# Editing a minibinder against an Aliikangiella hydrolase

The target is a HAD-IA family hydrolase from Aliikangiella, and the binder has 64 residues.

Target sequence: MKLHNPYSFVIFDWDGTIMDSTDRIVNAMRKSAKNIGLTIPSESDVKGIIGLSMQACMDRLFPQADEEERAALLEEYRFQYVEGDNTPTPLFEGVIESLEWLKSHDILIAVATGKSRVGLERVLREVDLLNYFHSSICADEAAGKPHPEMVQRLMEGAGFKPLQTLVVGDSVHDLHMAKNAGVDAIGVTSGANQHHELDPLSPIAIFENVVELKPWLETRHS

Starting design: MKAYEYKNFILILSKDGAFLFKEKSGKWHELEIKSFSELMEIAEDFDEISPEEAEERMREKGVA

The predicted pose of the binder on its target:
């Protein structure tokens, strides 16, 4: 039985929406604090600030760090995350089941990401999803978020109109991109931005994570 | 200050935060990266360059 809903095409962000980078962020942050001589925050404390702004994170984890120490931490964090840590970045729990549900109901799924093409292919290969999505577009292939180009090109390639398309992402840039393309968006608080940052952009819903999409779509039509 | 590059992108990490610059049509367009999660997404495949090299690449038409 085919699902009666307006959306035939769902475009996902990757990091913070599909992929859970929590442990890698925690390890990179703690190693960075150690290396620059700041108090090493607990794993629990670091987990509690994921999704907050850099300023809020610094204020909570390192209230006594001055501007130079904060700059050093930011630089060291990038180094530790990229070079100094091999912590896996698994998918969020339940995400595969959610994506399978969409595909089984004739909803095409795609990715629009701030990663490079090389970066996206690497992570897709790691989780055995290299050919899983109908299509994808990366930051080195189009104008970046919040420009609508990524969404416009994905819609054109899949043959869907704006009213049939839904963007799901974890950042204000995802929501701005959707608005600029004239498509509906759902925000998730599993990644970059908190509810209070996403809400002013008037997404049609805000979830804690992608797994809420299935029940939400089921209640809108049956 | 640290600077990084990937294709037509430059990433700057400094006291002022994290900023991504994309070159298009001879102009550099700035985006502030506001969270550690977003920085992780963007920065993973960039290569470090000197601040002087980054400045040279960006000076042609200025920052948009």
């Amino acid at each position: 039985m085919k699902l009666h809903n307006p959306y035939s095409f769902v475009i996902f962000d990757w990091d913070g929406t599909i992929m859970d980078s929590t442990d890698r962020i925690v390890n990179a942050m703690r190693k960075s604090a150690k290396n620059i001589g700041l108090t090493i925050p607990s794993e629990s404390d670091v987990k509690g600030i994921i999704g907050l702004s850099m300023q809020a994170c610094m204020d909570r984890l390192f209230p006594q760090a001055d501007e130079e120490e904060r700059a050093a931490l930011l630089e060291e964090y990038r180094f530790q995350y990229v070079e100094g840590d091999n912590t896996p970045t698994p998918l969020f729990e339940g995400v595969i089941e959610s994506l399978e549900w969409l595909k089984s109901h004739d909803i095409l799924i795609a990715v629009a990401t701030g990663k490079s093409r090389v970066g996206l292919e690497r992570v897709l290969r790691e989780v055995d999803l290299l050919n899983y999505f109908h299509s994808s577009i990366c930051a080195d292939e189009a104008a970046g978020k919040p420009h609508p180009e990524m969404v416009q090109r994905l819609m054109e390639g899949a043959g869907f109109k704006p009213l049939q398309t839904l963007v799901v992402g974890d950042s204000v840039h995802d929501l701005h991109m959707a608005k600029n393309a004239g498509v509906d968006a759902i925000g998730v608080t599993s990644g970059a931005n908190q509810h209070h940052e996403l809400d002013p952009l008037s997404p049609i819903a805000i979830f804690e994570n992608v797994v809420e999409l299935k029940p939400w779509l089921e209640t809108r039509h049956s | 200050m640290k600077a990084y590059e990937y294709k037509n992108f430059i990433l700057i990490l400094s006291k002022d935060g994290a900023f991504l610059f994309k070159e298009k049509s001879g102009k550099w367009h700035e985006l502030e990266i506001k969270s550690f999660s977003e920085l992780m997404e963007i920065a993973e495949d960039f290569d470090e360059i000197s601040p002087e090299e980054a400045e040279e690449r960006m000076r042609e038409k200025g920052v948009a």

The binder's first helix sits against the target's helices, with binder F36, L39 and M40 among side chains such as target M54, Y77 and Y81. The acidic loop that follows reaches target R24, K115 and R122, while the binder's strands lie along target L74, E75, R78 and D140.

Every structure and change in binding described here is computed, not measured.

## 1. I33L

Problem: Binder I33, in a loop, only grazes target M54. Should I expect I33L to boost binding?

Solution: No, expect a steep decline. The mutant has no reliable modelled pose. So light a contact doesn't explain this, though isoleucine's branching may help shape the loop.

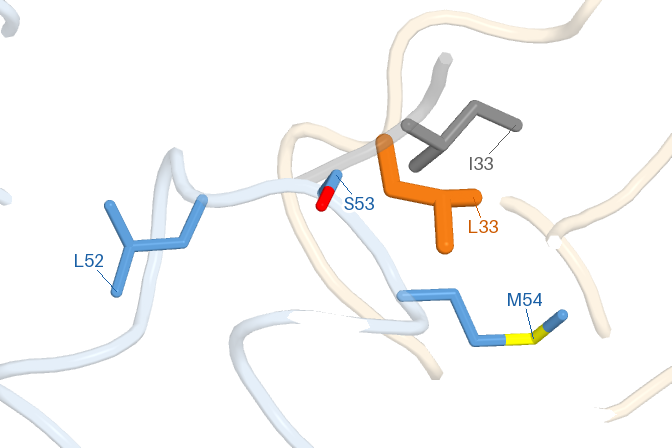
I33L near target L52, S53 and M54, with the old side chain gray, the new one orange and target residues blue. Throughout, dashed lines are the polar contacts of just the one model drawn; the text goes by what most predictions agree on, which may be fewer bonds.

## 2. L13D

Problem: Binder L13, on the second strand, rests against target L74, E75 and R78. Does L13D compromise recognition of the target?

Solution: Yes, predicted recognition is badly compromised, and no convincing pose emerges. Aspartate probably removes nonpolar cover from this patch while bringing negative charge close to target E75.

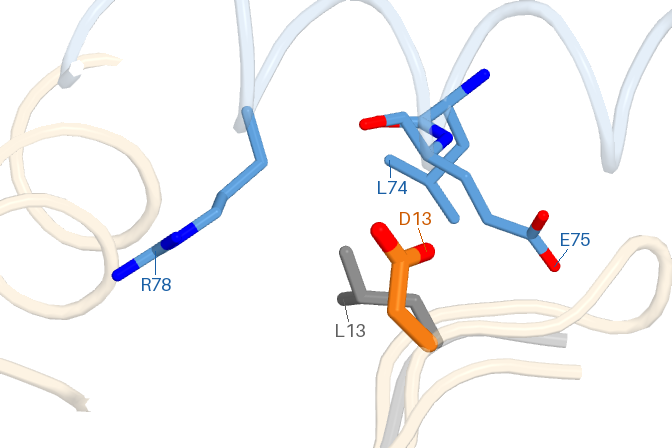
L13D by target L74, E75 and R78, with the mutant laid onto the earlier pose.

## 3. F9M

Problem: Binder F9, also on the second strand, leans on target D140. Is binding enhanced by the F9M mutant?

Solution: Yes, predicted binding is enhanced, and this becomes the running best. Methionine keeps the contact, and binder K22 gains a hydrogen bond to the backbone of target A139. A flexible side chain may let the strands settle more closely than a rigid ring does.

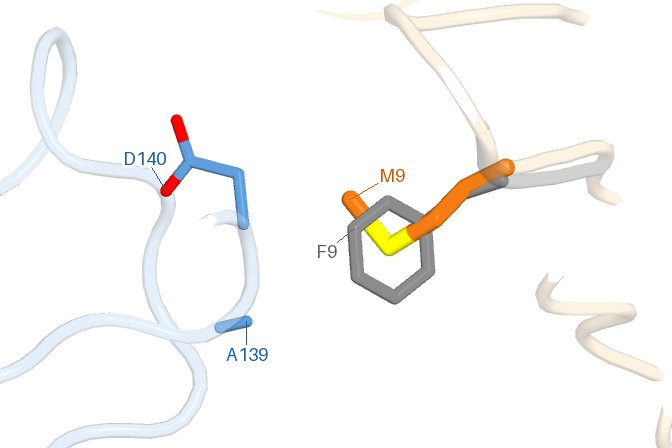
F9M beside target A139 and D140.

## 4. I42M

Problem: Binder I42, just past the first helix, brushes target G114 and A139. How should I42M rank against the running best?

Solution: Far below it in predicted binding, with no dependable pose. The faint contacts offer little explanation, but the loop may need a compact, branched residue.

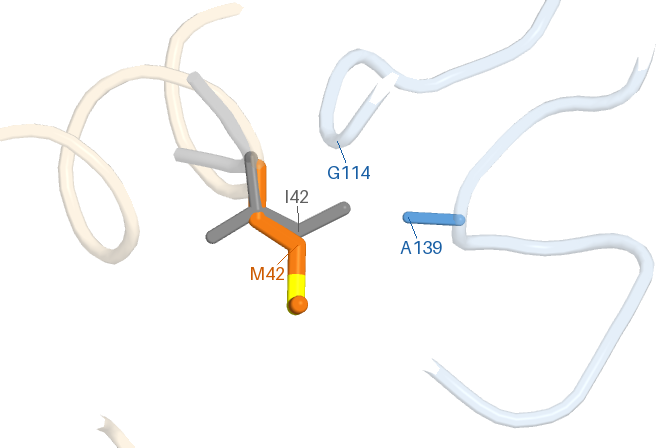
I42M near target G114 and A139.

## 5. D45E

Problem: Binder loop residue D45 hydrogen-bonds to target S116 and forms a salt bridge with target R122. Should I expect D45E to boost binding?

Solution: No, expect essentially no change, so D45 stays. Glutamate keeps both interactions and touches target V118. Either acid apparently reaches these partners.

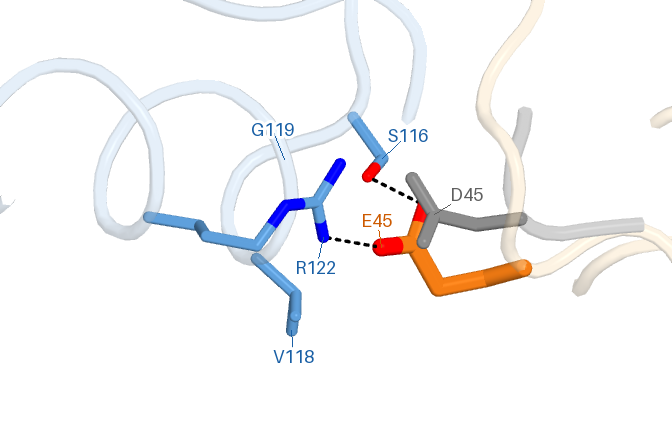
D45E among target S116, V118, G119 and R122.

## 6. L31E

Problem: Binder L31, on the fourth strand, has no lasting contact with the target. Does L31E compromise recognition?

Solution: No, predicted recognition improves greatly, and L31E joins F9M in the running best. Glutamate hydrogen-bonds to the backbone of target G144. Binder N8 gains a bond to the target D140 backbone, and the backbone of binder F36 bonds to target Y77. The hydrogen bond from binder Y6 to target D140 and the salt bridge from binder E44 to target K115 are lost. The new acid likely anchors the strand, accepting a backbone hydrogen bond as leucine's side chain cannot.

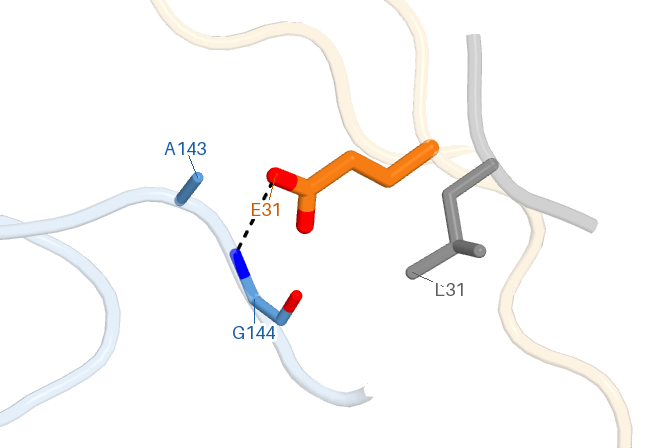
L31E beside target A143 and G144.

## 7. E38K

Problem: Binder E38, in the first helix, sits against target H173 and hydrogen-bonds to it. Is binding enhanced by E38K?

Solution: No, predicted binding is greatly diminished. Lysine only skims target H173 and K145, and several hydrogen bonds vanish, including the one from binder E31 to target G144. A positive charge near the target's lysine may unsettle this whole region.

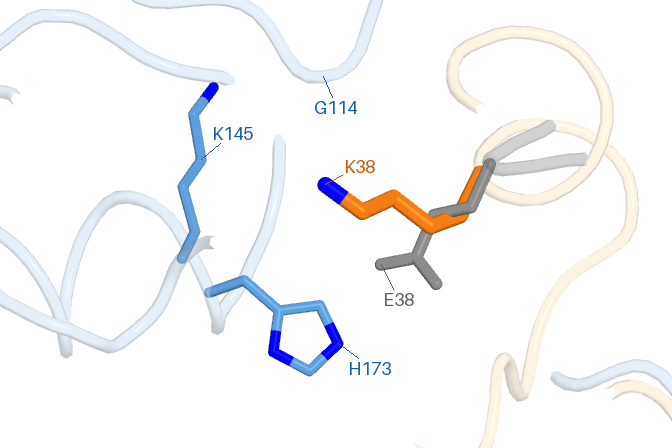
E38K near target G114, K145 and H173.

## 8. M58L

Problem: The binder's own M58, in its second helix, makes no sustained target contact. Where should M58L rank?

Solution: About level with the running best in predicted binding, and it is not kept. Leucine also stays clear of the target, which probably explains why little changes.

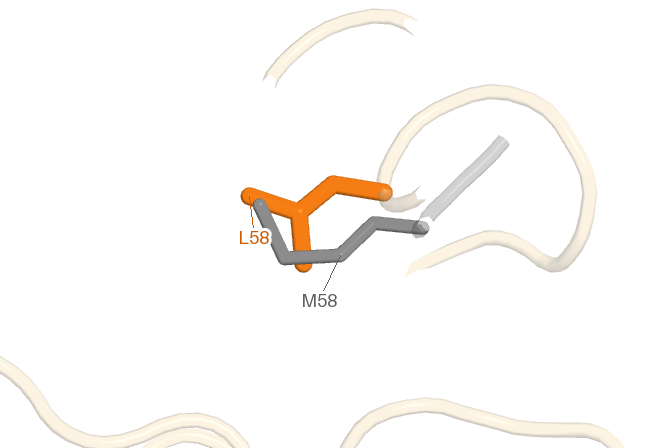
M58L, with no target residue close enough to draw.

## 9. D45E and F46D

Problem: Binder D45 engages target S116, V118 and R122, while the backbone of binder F46 hydrogen-bonds to target R78. Should I expect D45E with F46D to boost binding?

Solution: No, expect a large decline, with no trustworthy pose. D45E alone was tolerated in an earlier design, so suspicion falls on F46D, whose lost ring may have supported the loop. That edit is not tested alone, however.

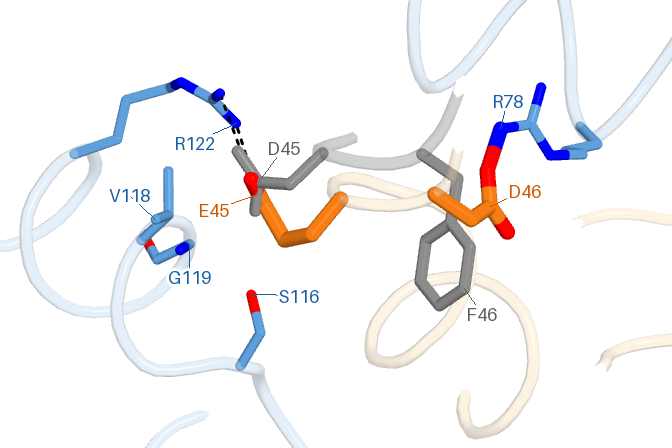
D45E and F46D near target R78, S116, V118 and R122.

## 10. K34D and E44Q

Problem: Binder K34 shares a backbone-to-backbone hydrogen bond with target M54. Binder E44 forms salt bridges with target R24 and R122 and touches target Y81. Do K34D and E44Q together compromise recognition?

Solution: No, predicted recognition is about the same, and neither is adopted. Aspartate keeps the backbone bond and meets target S53 and H173. Glutamine hydrogen-bonds to target R122 and lies against target Y81 and V82. Both original charges look dispensable, although the edits could offset each other.

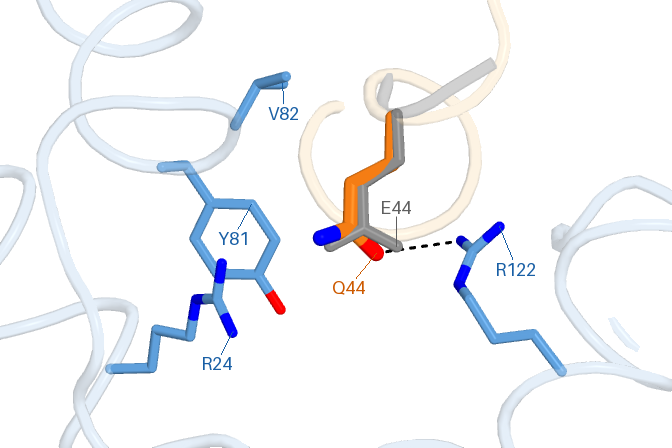
E44Q among target R24, Y81, V82 and R122.

## 11. K61V

Problem: Binder K61, in the second helix, has no persistent target partner. Is binding enhanced by K61V?

Solution: No, predicted binding is essentially unaltered, and K61 remains. Valine finds no partner either, consistent with a position outside the interface.

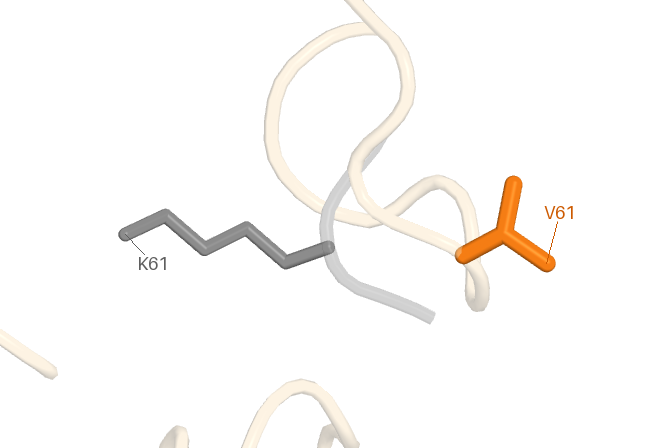
K61V, with the old binder laid onto the new pose and no target residue close enough to draw.

## 12. L13V and A43L

Problem: Binder L13 covers target L74, E75 and R78, and the backbone of binder A43 hydrogen-bonds to target R78. How should L13V with A43L rank?

Solution: Below the running best in predicted binding. Valine reaches only target L74. The new leucine lies against target L74 and R78 but lacks the backbone bond, and binder K34 loses its bond to target M54. Shortening one side chain while enlarging the other may shift the binder, though their effects can't be separated.

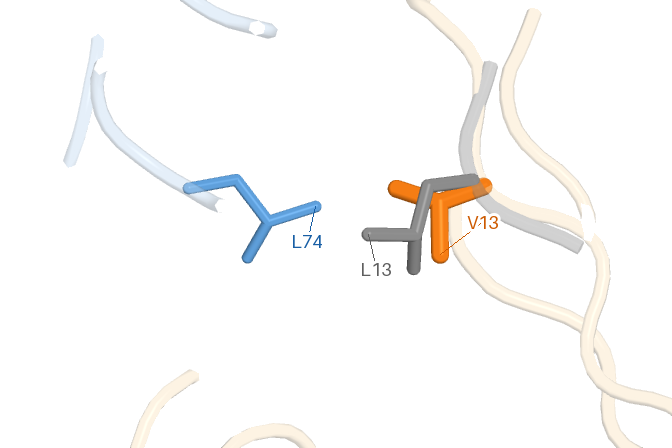
L13V beside target L74, with the old binder laid onto the new pose.

## 13. E41Q and A43E

Problem: Binder E41, in the first helix, touches target D15, G114 and K115, with its charge near target D13 and D15. Binder A43 bonds to target R78 through its backbone. Should I expect E41Q with A43E to boost binding?

Solution: Yes, a boost is predicted, and both edits enter the running best. Q41 hydrogen-bonds to the backbone of target G114 and K115. E43 keeps the backbone bond and adds salt bridges to target K115 and R122, while binder E44 loses its bridge to target R24. In effect, a negative charge moves from acidic surroundings to basic ones. That plausibly explains the gain, but neither edit can be credited alone.

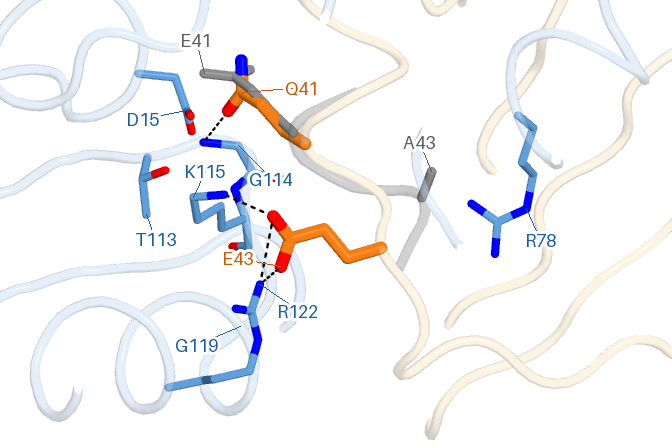
E41Q and A43E near target D15, R78, G114, K115 and R122.

## 14. K22D

Problem: Binder K22, on the third strand, hydrogen-bonds to the backbone of target A139 and A142. Does K22D compromise recognition?

Solution: Yes, predicted recognition suffers severely, and no credible pose is found. Lysine can donate hydrogen bonds to backbone carbonyls, whereas aspartate probably lacks both the reach and the donor.

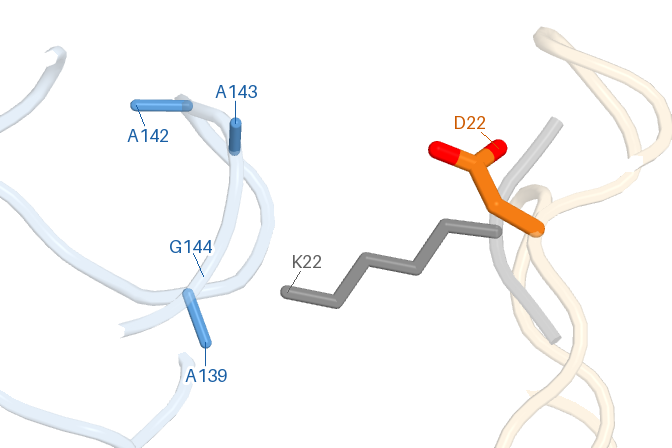
K22D near target A139, A142, A143 and G144.

## 15. A18V and F36D

Problem: Binder A18, on the third strand, touches target M54. Binder F36 nestles among target M29, M54, C57, M58 and Y77, with a backbone bond to that tyrosine. Is binding enhanced by A18V with F36D?

Solution: No, predicted binding is sharply diminished, and the pose is uncertain. Putting a charge into a greasy pocket is the likelier cause, but crowding by valine could contribute.

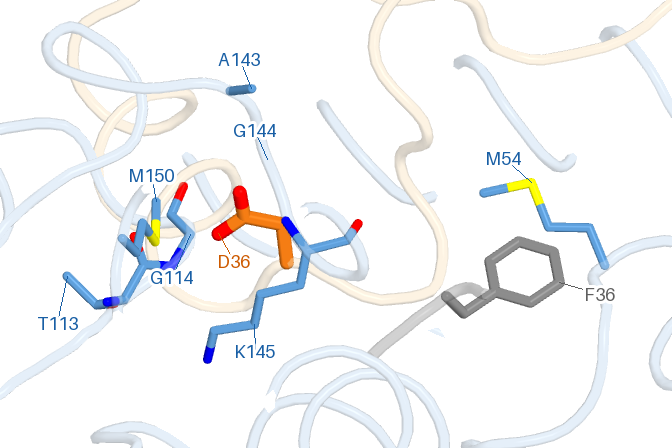
F36D near target M54, G114, G144 and K145, with the mutant laid onto the earlier pose.

## 16. K22H

Problem: Binder K22 still bonds to the backbone of target A139 and A142. Where should K22H rank?

Solution: Far below the running best in predicted binding. Histidine makes only glancing contact with target A139, and binder E31 loses its bond to target G144. Together with K22D, this suggests that lysine's length and charged tip both matter.

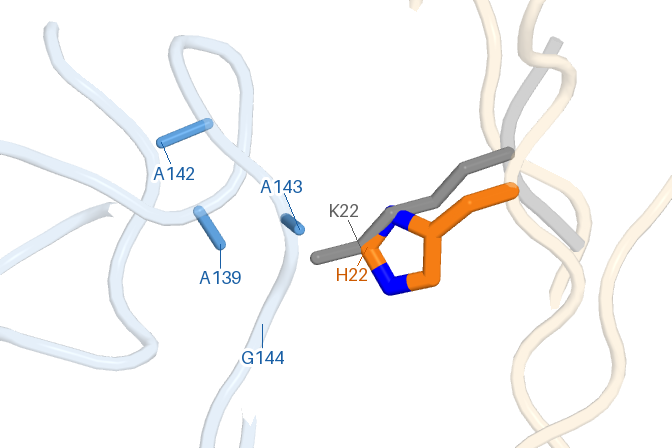
K22H near target A139, A142, A143 and G144.

## What this target wants

The best design overall carries F9M, L31E, E41Q and A43E. It has a confidently modelled interface and is predicted to bind far better than the start.

Final design: MKAYEYKNMILILSKDGAFLFKEKSGKWHEEEIKSFSELMQIEEDFDEISPEEAEERMREKGVA

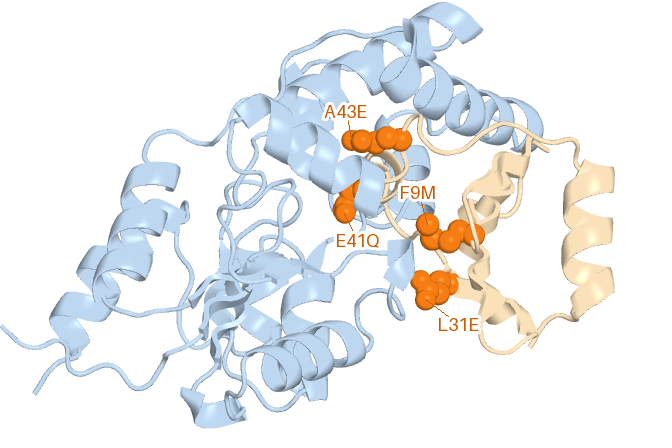
The final complex, with the target pale blue, the binder pale orange and the changed side chains as orange spheres.

The predictions favor sizeable nonpolar side chains on the target's helices: binder F36 in the pocket around target M54, binder L39 and M40 against target Y81, and binder L13 over target L74.

Along the target loop from A139 to G144, they favor partners for the backbone, namely lysine at binder position 22 and glutamate at 31, with methionine at 9 alongside. Glutamate at binder position 38 suits target H173. Neutral glutamine at 41, near the target's aspartates, is favored together with glutamate at 43, facing target K115 and R122. Binder position 45 accepts either acid, and the conservative swap at 58 and valine at 61 make little difference.

The predictions argue against aspartate at binder position 13, and probably at 36 and 46, against lysine at 38, and against shorter side chains at 22. They also favor keeping binder I33 and I42, where even mild swaps are costly despite little contact with the target.